A binder to this site must cover aromatic and aliphatic side chains on a largely helical surface while accommodating the acidic, basic and hydroxyl groups among them. The target is a DinB-like domain-containing protein from Bacillaceae, and the binder is a nanobody. All structures and binding effects here are computed predictions, not experimental findings.

Target sequence: MKEKIIKEKSRIAEWALSLKDVPEDLWFMSFKEGSWGTGEVIAHLMFWDHFVMDSRLKPFLNNEGLPDLTIDVQKINDTAAAYARSSDKQELIVEFVSARNELAGLLYSMPIEMFSQAISGKGITWSHYLLGLIEHDKNHQNQIDNFF

Starting nanobody: QVQLVETGGGLVQTGGSLRLSCKASGRPFSAFAYGWFRQAPGKERDFVAKINWISGSTTYADSVKGRFTISRDNASNMVYLLMNNLKPEDTAVYYCAAGFYFNSPDVSEDRFKYWGQGTQVTVSS

Co-folded model of the target and the binder:
């Protein structure tokens, strides 16, 4: 399970490198009216990678509780989209790849037995949580790939 | 490209106070964590203070804890360092920095992508 999770999270970084060939005029083209384009999705994945590392994985690895944080998801998503629109395409791709590789490295450092442990107060395991994040990655990857 | 411009440095006597300001521009201000570093002559650049992006939590070097306060104002795109009870050993060039830090204890320079030019603070006895 651990090896599968790390492999699937890491694949998205390699896929994101292939997006360097997306023409500049298509990078922010909305998938449908009122939606994000490719650039916004990449920043969205990056911002949530940082959240997962700093607010989920690192606190757990440090024997800190996972407090029931009230997270303004829309604020984070809107900030990520604005960050994308102010970013150079190739720089944003490199930043995302760097964040995802750091996340994969952190997952590699987790003992295998932790993946089957329940997340305190949540009723799901770490592997269940992380597999959900993999499905989220795949949904966004498909969204982008199907647009082109 | 984030541009960071520090102001408010100068000469101050031991025991005095000074407030440094850092104006950020070029990218959305709220997307970053901000920090202050300082470099005394002939020394490596040292961490002073950090304010995290999501939580707004702050981290301080032990040498300044209780005397310095970092803050941010998202409306004006400003980062501040209020320095109280200044000592001669606080004499340095002070740098504003920006990077991605949510709730991480990591204060290494490698986590900060953007840097200002610095402002001189001199504390006389």
């Amino acid at each position: 399970m651990k090896e599968k999770i790390i492999k699937e999270k890491s694949r998205i970084a390699e896929w994101a490198l292939s997006l360097k060939d997306v023409p500049e005029d298509l990078w922010f083209m909305s998938f449908k009216e009122g939606s994000w384009g490719t650039g916004e999705v990449i920043a969205h994945l990056m911002f949530w990678d940082h959240f997962v590392m700093d607010s989920r994985l690192k606190p757990f690895l440090n024997n800190e509780g996972l407090p029931d944080l009230t997270i303004d998801v829309q604020k984070i998503n809107d900030t990520a989209a604005a960050y994308a629109r102010s970013s150079d395409k190739q720089e944003l791709i490199v930043e995302f790849v760097s964040a995802r590789n750091e996340l994969a490295g952190l997952l590699y450092s987790m003992p295998i037995e932790m993946f089957s442990q329940a997340i305190s107060g949540k009723g799901i395991t770490w592997s269940h949580y992380l597999l959900g994040l993999i499905e989220h990655d795949k949904n966004h990857q498909n969204q982008i790939d199907n647009f082109f | 490209q984030v541009q960071l411009v520090e102001t408010g440095g100068g000469l101050v006597q031991t025991g005095g106070s000074l407030r440094l300001s850092c104006k950020a521009s070029g990218r959305p201000f709220s997307a970053f964590a901000y920090g202050w570093f300082r470099q005394a002559p002939g020394k490596e650049r040292d961490f002073v203070a950090k304010i995290n992006w999501i939580s707004g939590s702050t981290t301080y070097a032990d040498s300044v804890k209780g005397r310095f306060t970092i803050s941010r104002d998202n409306a004006s795109n400003m980062v501040y360092l209020l320095m109280n009870n200044l000592k001669p050993e606080d004499t340095a060039v002070y740098y504003c920095a920006a990077g991605f830090y949510f709730n991480s204890p990591d204060v290494s320079e490698d986590r900060f992508k953007y840097w200002g030019q610095g402002t001189q603070v001199t504390v006389s006895s």

Numbering runs sequentially along each chain, without an antibody scheme, and residues belong to the nanobody unless marked as the target's. Each variant is made from, and compared with, the best design so far, called the template.

Initially, CDR1 lies around target Tyr83, CDR2 covers target Phe47, Phe51 and Ile76, and CDR3 meets target His50 and several charged residues.

## Variant 1

What follows from Arg27→Phe in CDR1 with Phe102→Ile in CDR3?

Result: The variant ranks lower. Arg27 hydrogen-bonds to target Tyr83, Ser86 and Ser87 and pairs with target Glu95, while Phe102 rests against target His50 and Asp54. The variant cannot be placed reliably. A phenyl ring cannot replace arginine's polar bonds, but either substitution could be responsible.

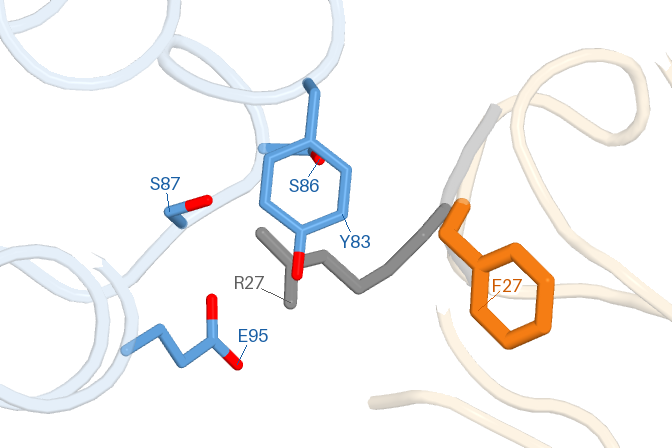
Arg27→Phe overlaid on the template's pose, with the old side chain gray, the new one orange, and target Tyr83, Ser86, Ser87 and Glu95 blue. Throughout, dashed lines are the polar contacts of just the one model drawn; the discussion ignores those that don't recur across predictions.

## Variant 2

How do Ser55→Gly in CDR2 and Pro105→Tyr in CDR3 fare?

Result: The pair is predicted to improve binding, and both enter the template. Position 55 makes no lasting contact before or after. Tyr105 grazes target Asn62, where proline had no steady partner, and Lys113 gains a salt bridge to target Glu91. Tyrosine's reach or a freer backbone may help; the contributions are not separated.

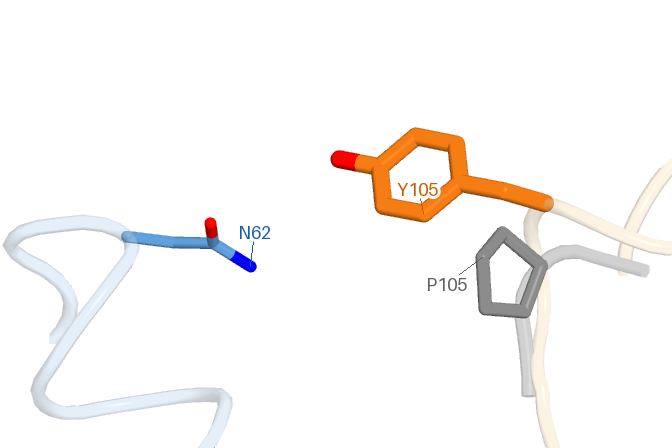
Pro105→Tyr beside target Asn62, with the old binder overlaid on the new pose.

## Variant 3

What does Phe32→Trp do in CDR1?

Result: It scores far below the template. Phe32 packs against target Tyr83, whereas tryptophan leaves the binding arrangement uncertain. The space probably suits a single ring better than a fused pair.

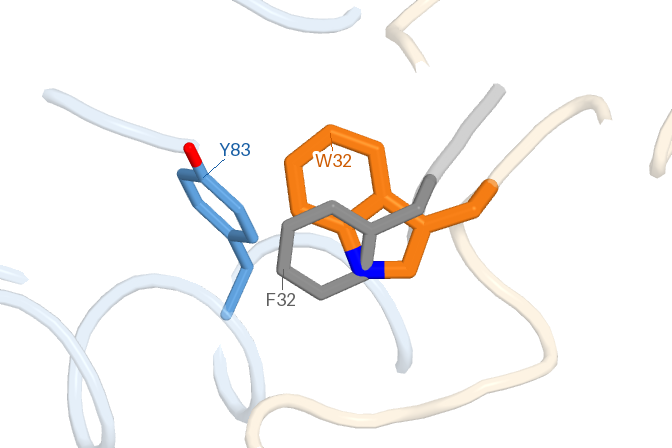
Phe32→Trp beside target Tyr83.

## Variant 4

Where does Arg27→Gln with Phe102→Leu rank?

Result: It ranks lower. In this template, Arg27 hydrogen-bonds to the backbone of target Tyr83 and Ser86 and to the side chains of target Ser86 and Ser87; Phe102 only brushes target Asp54. No dependable complex emerges for the variant. Glutamine, though polar, may be too short to sustain that network.

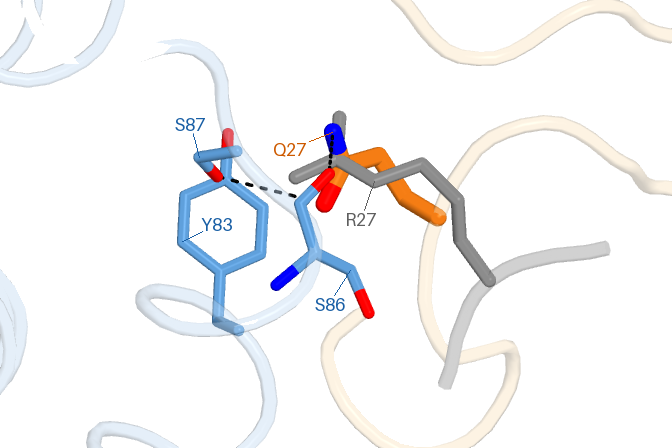
Arg27→Gln with target Tyr83, Ser86 and Ser87.

## Variant 5

What happens with Phe102→Leu alone?

Result: The ranking is essentially unchanged, and the template keeps Phe102. Both side chains merely skim target Asp54, so the ring seems to add little. This points to Arg27→Gln as the cause of the previous decline.

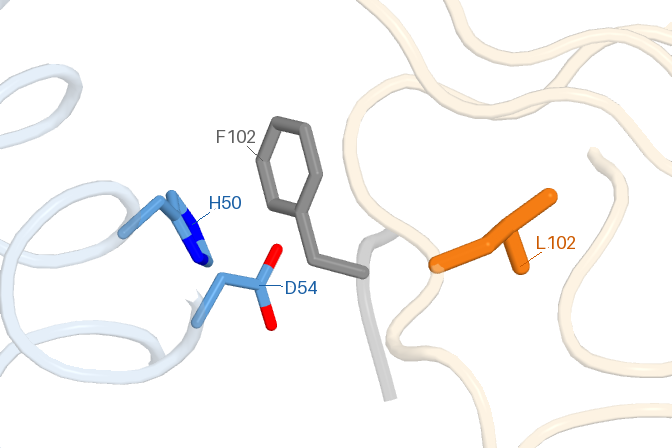
Phe102→Leu with target His50 and Asp54.

## Variant 6

How does Ser30→Thr in CDR1 with Tyr105→Val compare?

Result: It scores about level with the template and is not adopted. Serine and threonine both touch target Thr79 lightly, and position 105 trades a marginal contact with target Asn62 for one with target Glu64. Little appears to be gained or lost.

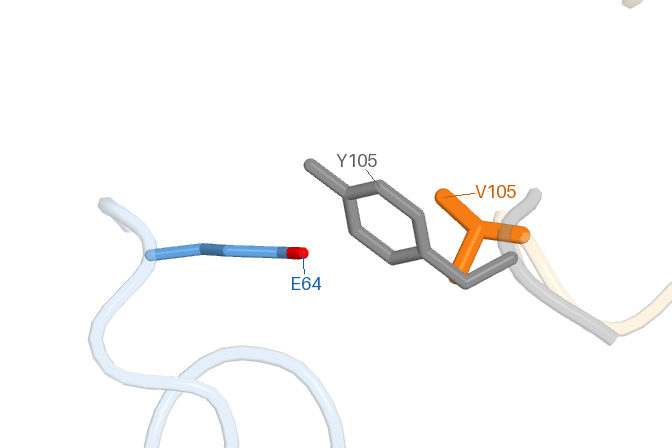
Tyr105→Val near target Glu64, with the old binder overlaid on the new pose.

## Variant 7

What is the effect of Arg27→Tyr with Ser30→Arg?

Result: The pair is strongly disfavored by the calculation. The hydrogen bonds of Arg27 and the light contact of Ser30 with target Thr79 give way to an unresolved placement. Tyrosine lacks arginine's multiple hydrogen-bond donors, and Arg30 might repel nearby target Lys75, though neither effect is isolated.

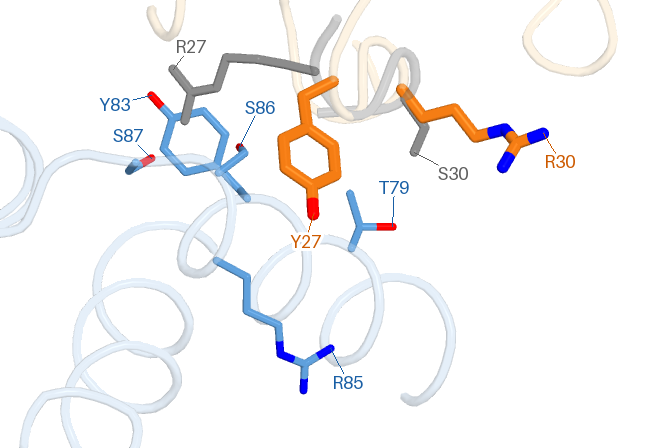
Arg27→Tyr and Ser30→Arg with target Thr79, Tyr83, Arg85, Ser86 and Ser87.

## Variant 8

How does the interface respond to Ala31→Met in CDR1?

Result: The modelled interface deteriorates sharply. Alanine's methyl group sits against target Tyr83, and with methionine no convincing arrangement is found. The longer side chain probably crowds a close fit.

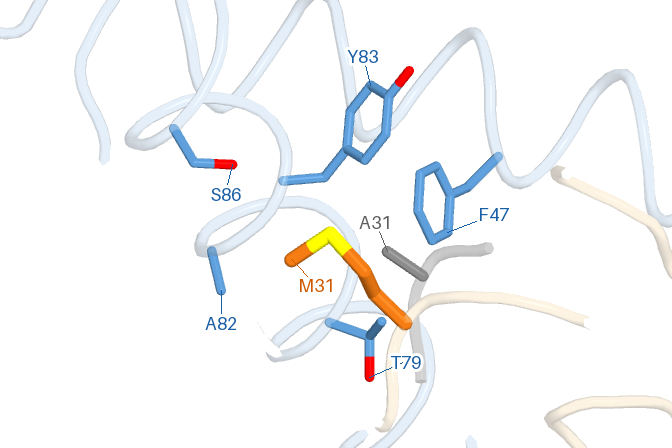
Ala31→Met among target Phe47, Thr79, Ala82, Tyr83 and Ser86.

## Variant 9

What comes of Pro28→Ala in CDR1 with Asn103→Tyr in CDR3?

Result: Together they are predicted to impair binding. Pro28 lies against target Ala82, and Asn103 just reaches target Lys58 and Glu102; the variant's contacts cannot be assigned confidently. Losing proline may loosen CDR1, or a bulky ring may suit the charged patch poorly.

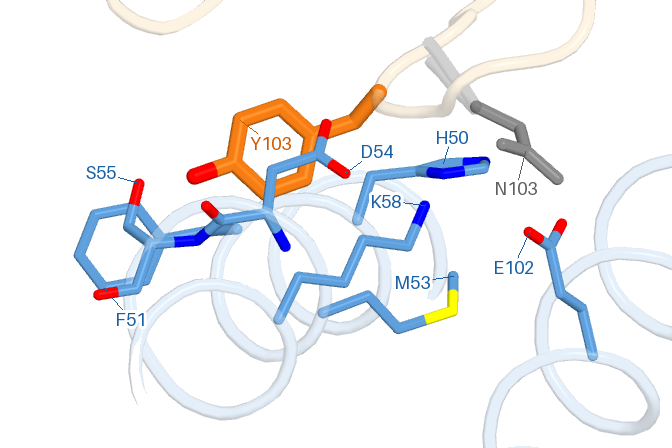
Asn103→Tyr overlaid on the template's pose, near target His50, Asp54, Lys58 and Glu102.

## Variant 10

How does Arg27→Gln fare alongside Ser30→Tyr?

Result: This variant ranks far lower. It removes the arginine that bonds to target Tyr83, Ser86 and Ser87, enlarges the residue beside target Thr79, and has no trustworthy placement. The drop exceeds that of variant 4, which also carries Gln27, suggesting that Tyr30 adds a cost.

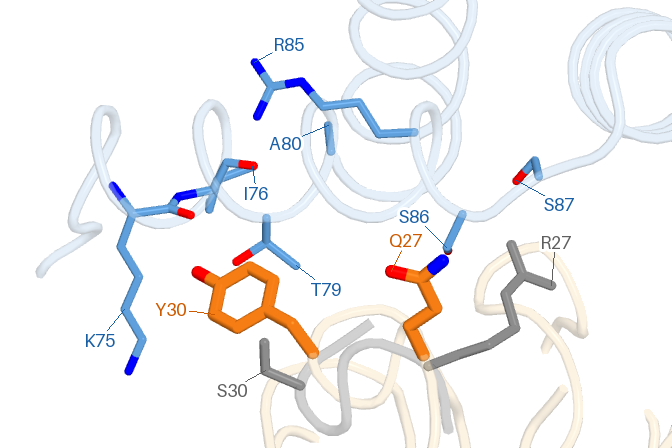
Arg27→Gln and Ser30→Tyr overlaid on the template's pose, near target Lys75, Thr79, Ser86 and Ser87.

## Variant 11

What do Asn52→His in CDR2 and Lys113→Asn in CDR3 do?

Result: The variant scores below the template. Position 52 loses its faint contact with target Asp54, and position 113 its salt bridge to target Glu91. Arg27 also loses its bond to the backbone of target Tyr83. Short, neutral asparagine cannot form lysine's ion pair, which plausibly contributes.

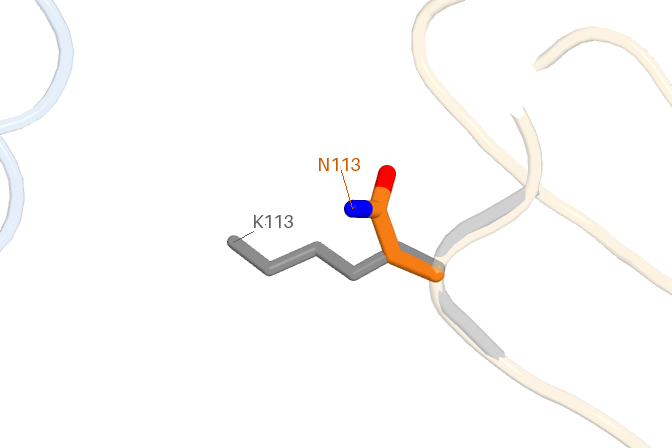
Lys113→Asn with the old binder overlaid on the new pose and no target residue close enough to draw.

## Variant 12

How does the calculation treat Ala31→Ser with Trp53→Met in CDR2?

Result: The pair is disfavored. Ser31 still meets target Tyr83, but where Trp53 covers target Phe47 and Ile76, Met53 keeps only the former. The nanobody shifts: Phe102 gains target Phe51 and Ile76, and Arg111 pairs with target Asp54. These gains apparently fail to offset the losses, which include the bond from Arg27 to the target Tyr83 backbone and the bridge from Lys113 to target Glu91.

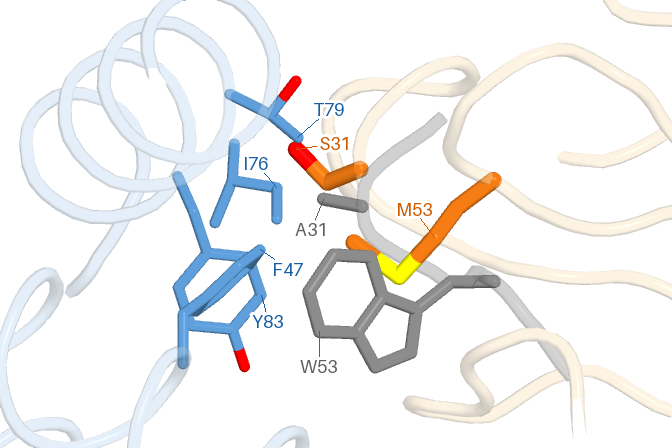
Ala31→Ser and Trp53→Met with target Phe47, Ile76, Thr79 and Tyr83.

## Variant 13

What follows from Ser57→Thr in CDR2 with Asn103→Asp?

Result: The modelled interface improves, and both substitutions are kept. Position 57 has no steady contact in either form. Asp103 turns a glancing contact with target Lys58 into a salt bridge, and the Ser104 backbone gains a hydrogen bond to target Asp54. These bonds may outweigh repulsion between Asp103 and nearby target Asp54 and Glu102, although an indirect role for Thr57 remains possible.

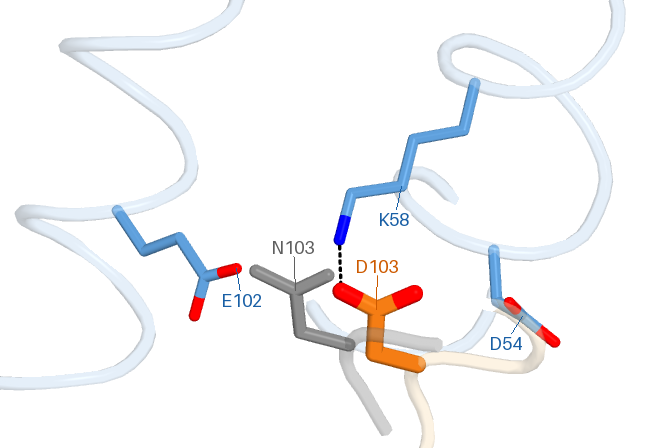
Asn103→Asp with target Asp54, Lys58 and Glu102.

## Variant 14

Where does Asp103→Ser with Ser104→Pro in CDR3 rank?

Result: It ranks lower. Ser103 makes a backbone hydrogen bond to target Asp54 but gives up the salt bridge to target Lys58. Ser104 bonds to target Asp54 through both backbone and side chain, whereas proline, lacking an amide hydrogen and a hydroxyl, makes no lasting contact. Either loss could matter.

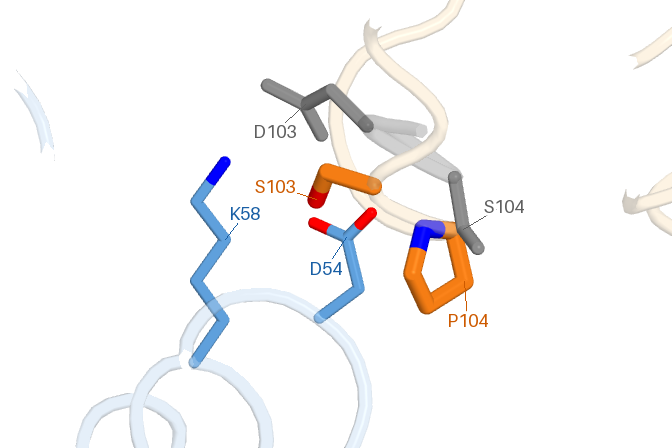
Asp103→Ser and Ser104→Pro with target Asp54 and Lys58.

## Variant 15

What happens with Phe102→Asn and Asp110→Ser, both in CDR3?

Result: The variant scores above the template and replaces it. Phe102, which by now packs against target His50, gives way to an asparagine that lightly touches target Asp54. Position 110 has no steady partner either way. The contacts do not explain this gain.

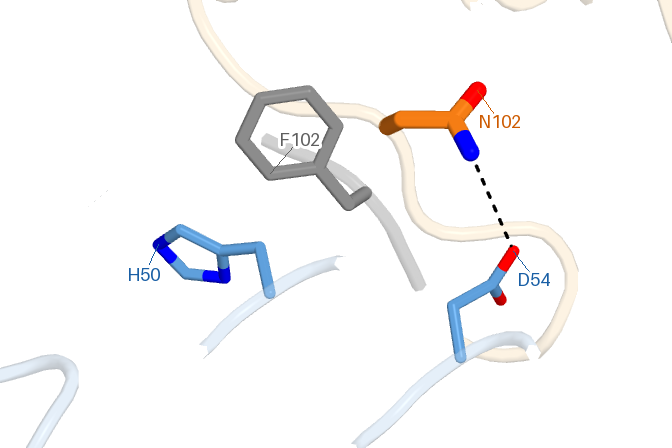
Phe102→Asn with target His50 and Asp54.

## Variant 16

What does Ser30→Asp do on its own?

Result: It is favored by the calculation and joins the template. A slight contact with target Thr79 is replaced by a salt bridge to target Lys75. Charge pairing is the likely reason, consistent with the absence of any gain in variants carrying threonine, arginine or tyrosine here.

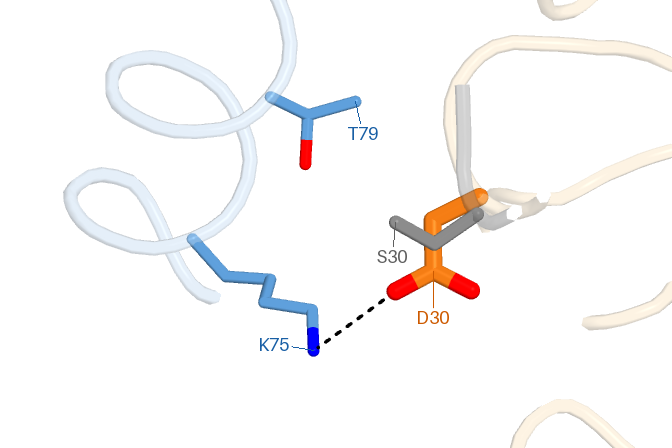
Ser30→Asp with target Lys75 and Thr79.

## The resulting design

Variant 16 is the best overall and ranks far higher than the start, with a confidently predicted interface. It carries Ser30→Asp, Ser55→Gly, Ser57→Thr, Phe102→Asn, Asn103→Asp, Pro105→Tyr and Asp110→Ser.

Final sequence: QVQLVETGGGLVQTGGSLRLSCKASGRPFDAFAYGWFRQAPGKERDFVAKINWIGGTTTYADSVKGRFTISRDNASNMVYLLMNNLKPEDTAVYYCAAGFYNDSYDVSESRFKYWGQGTQVTVSS

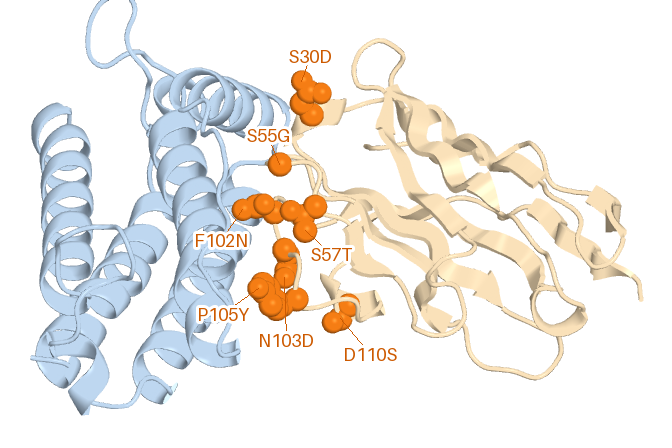
The whole final complex, with the target pale blue, the binder pale orange and side chains that differ from the start as orange spheres.

## What the predictions favor

In CDR1, the predictions favor Arg27 donating hydrogen bonds to target Tyr83, Ser86 and Ser87, and a short acid at 30 facing target Lys75. Close packing comes from Pro28 on target Ala82 and from small Ala31 and single-ring Phe32 on target Tyr83. Hydrophobic Trp53 and Ile54 cover target Ile76, and Phe100 meets target His50.

The rest of the favored CDR3 interface is mostly polar. Asp103 pairs with target Lys58, Ser104 with target Asp54, Arg111 with target Glu102, and Lys113 with target Glu91 and Glu95. Tyr105 ends up against target Lys58, Pro59, Asn62 and Glu64, although an earlier variant with valine there ranks about level. Position 102 need not be aromatic.

The calculations argue most clearly against enlarging positions 31 and 32 or replacing Arg27. On the weaker evidence of paired substitutions, they also disfavor bulky residues at 30 and 103, proline at 104, and giving up Pro28, Trp53 or Lys113.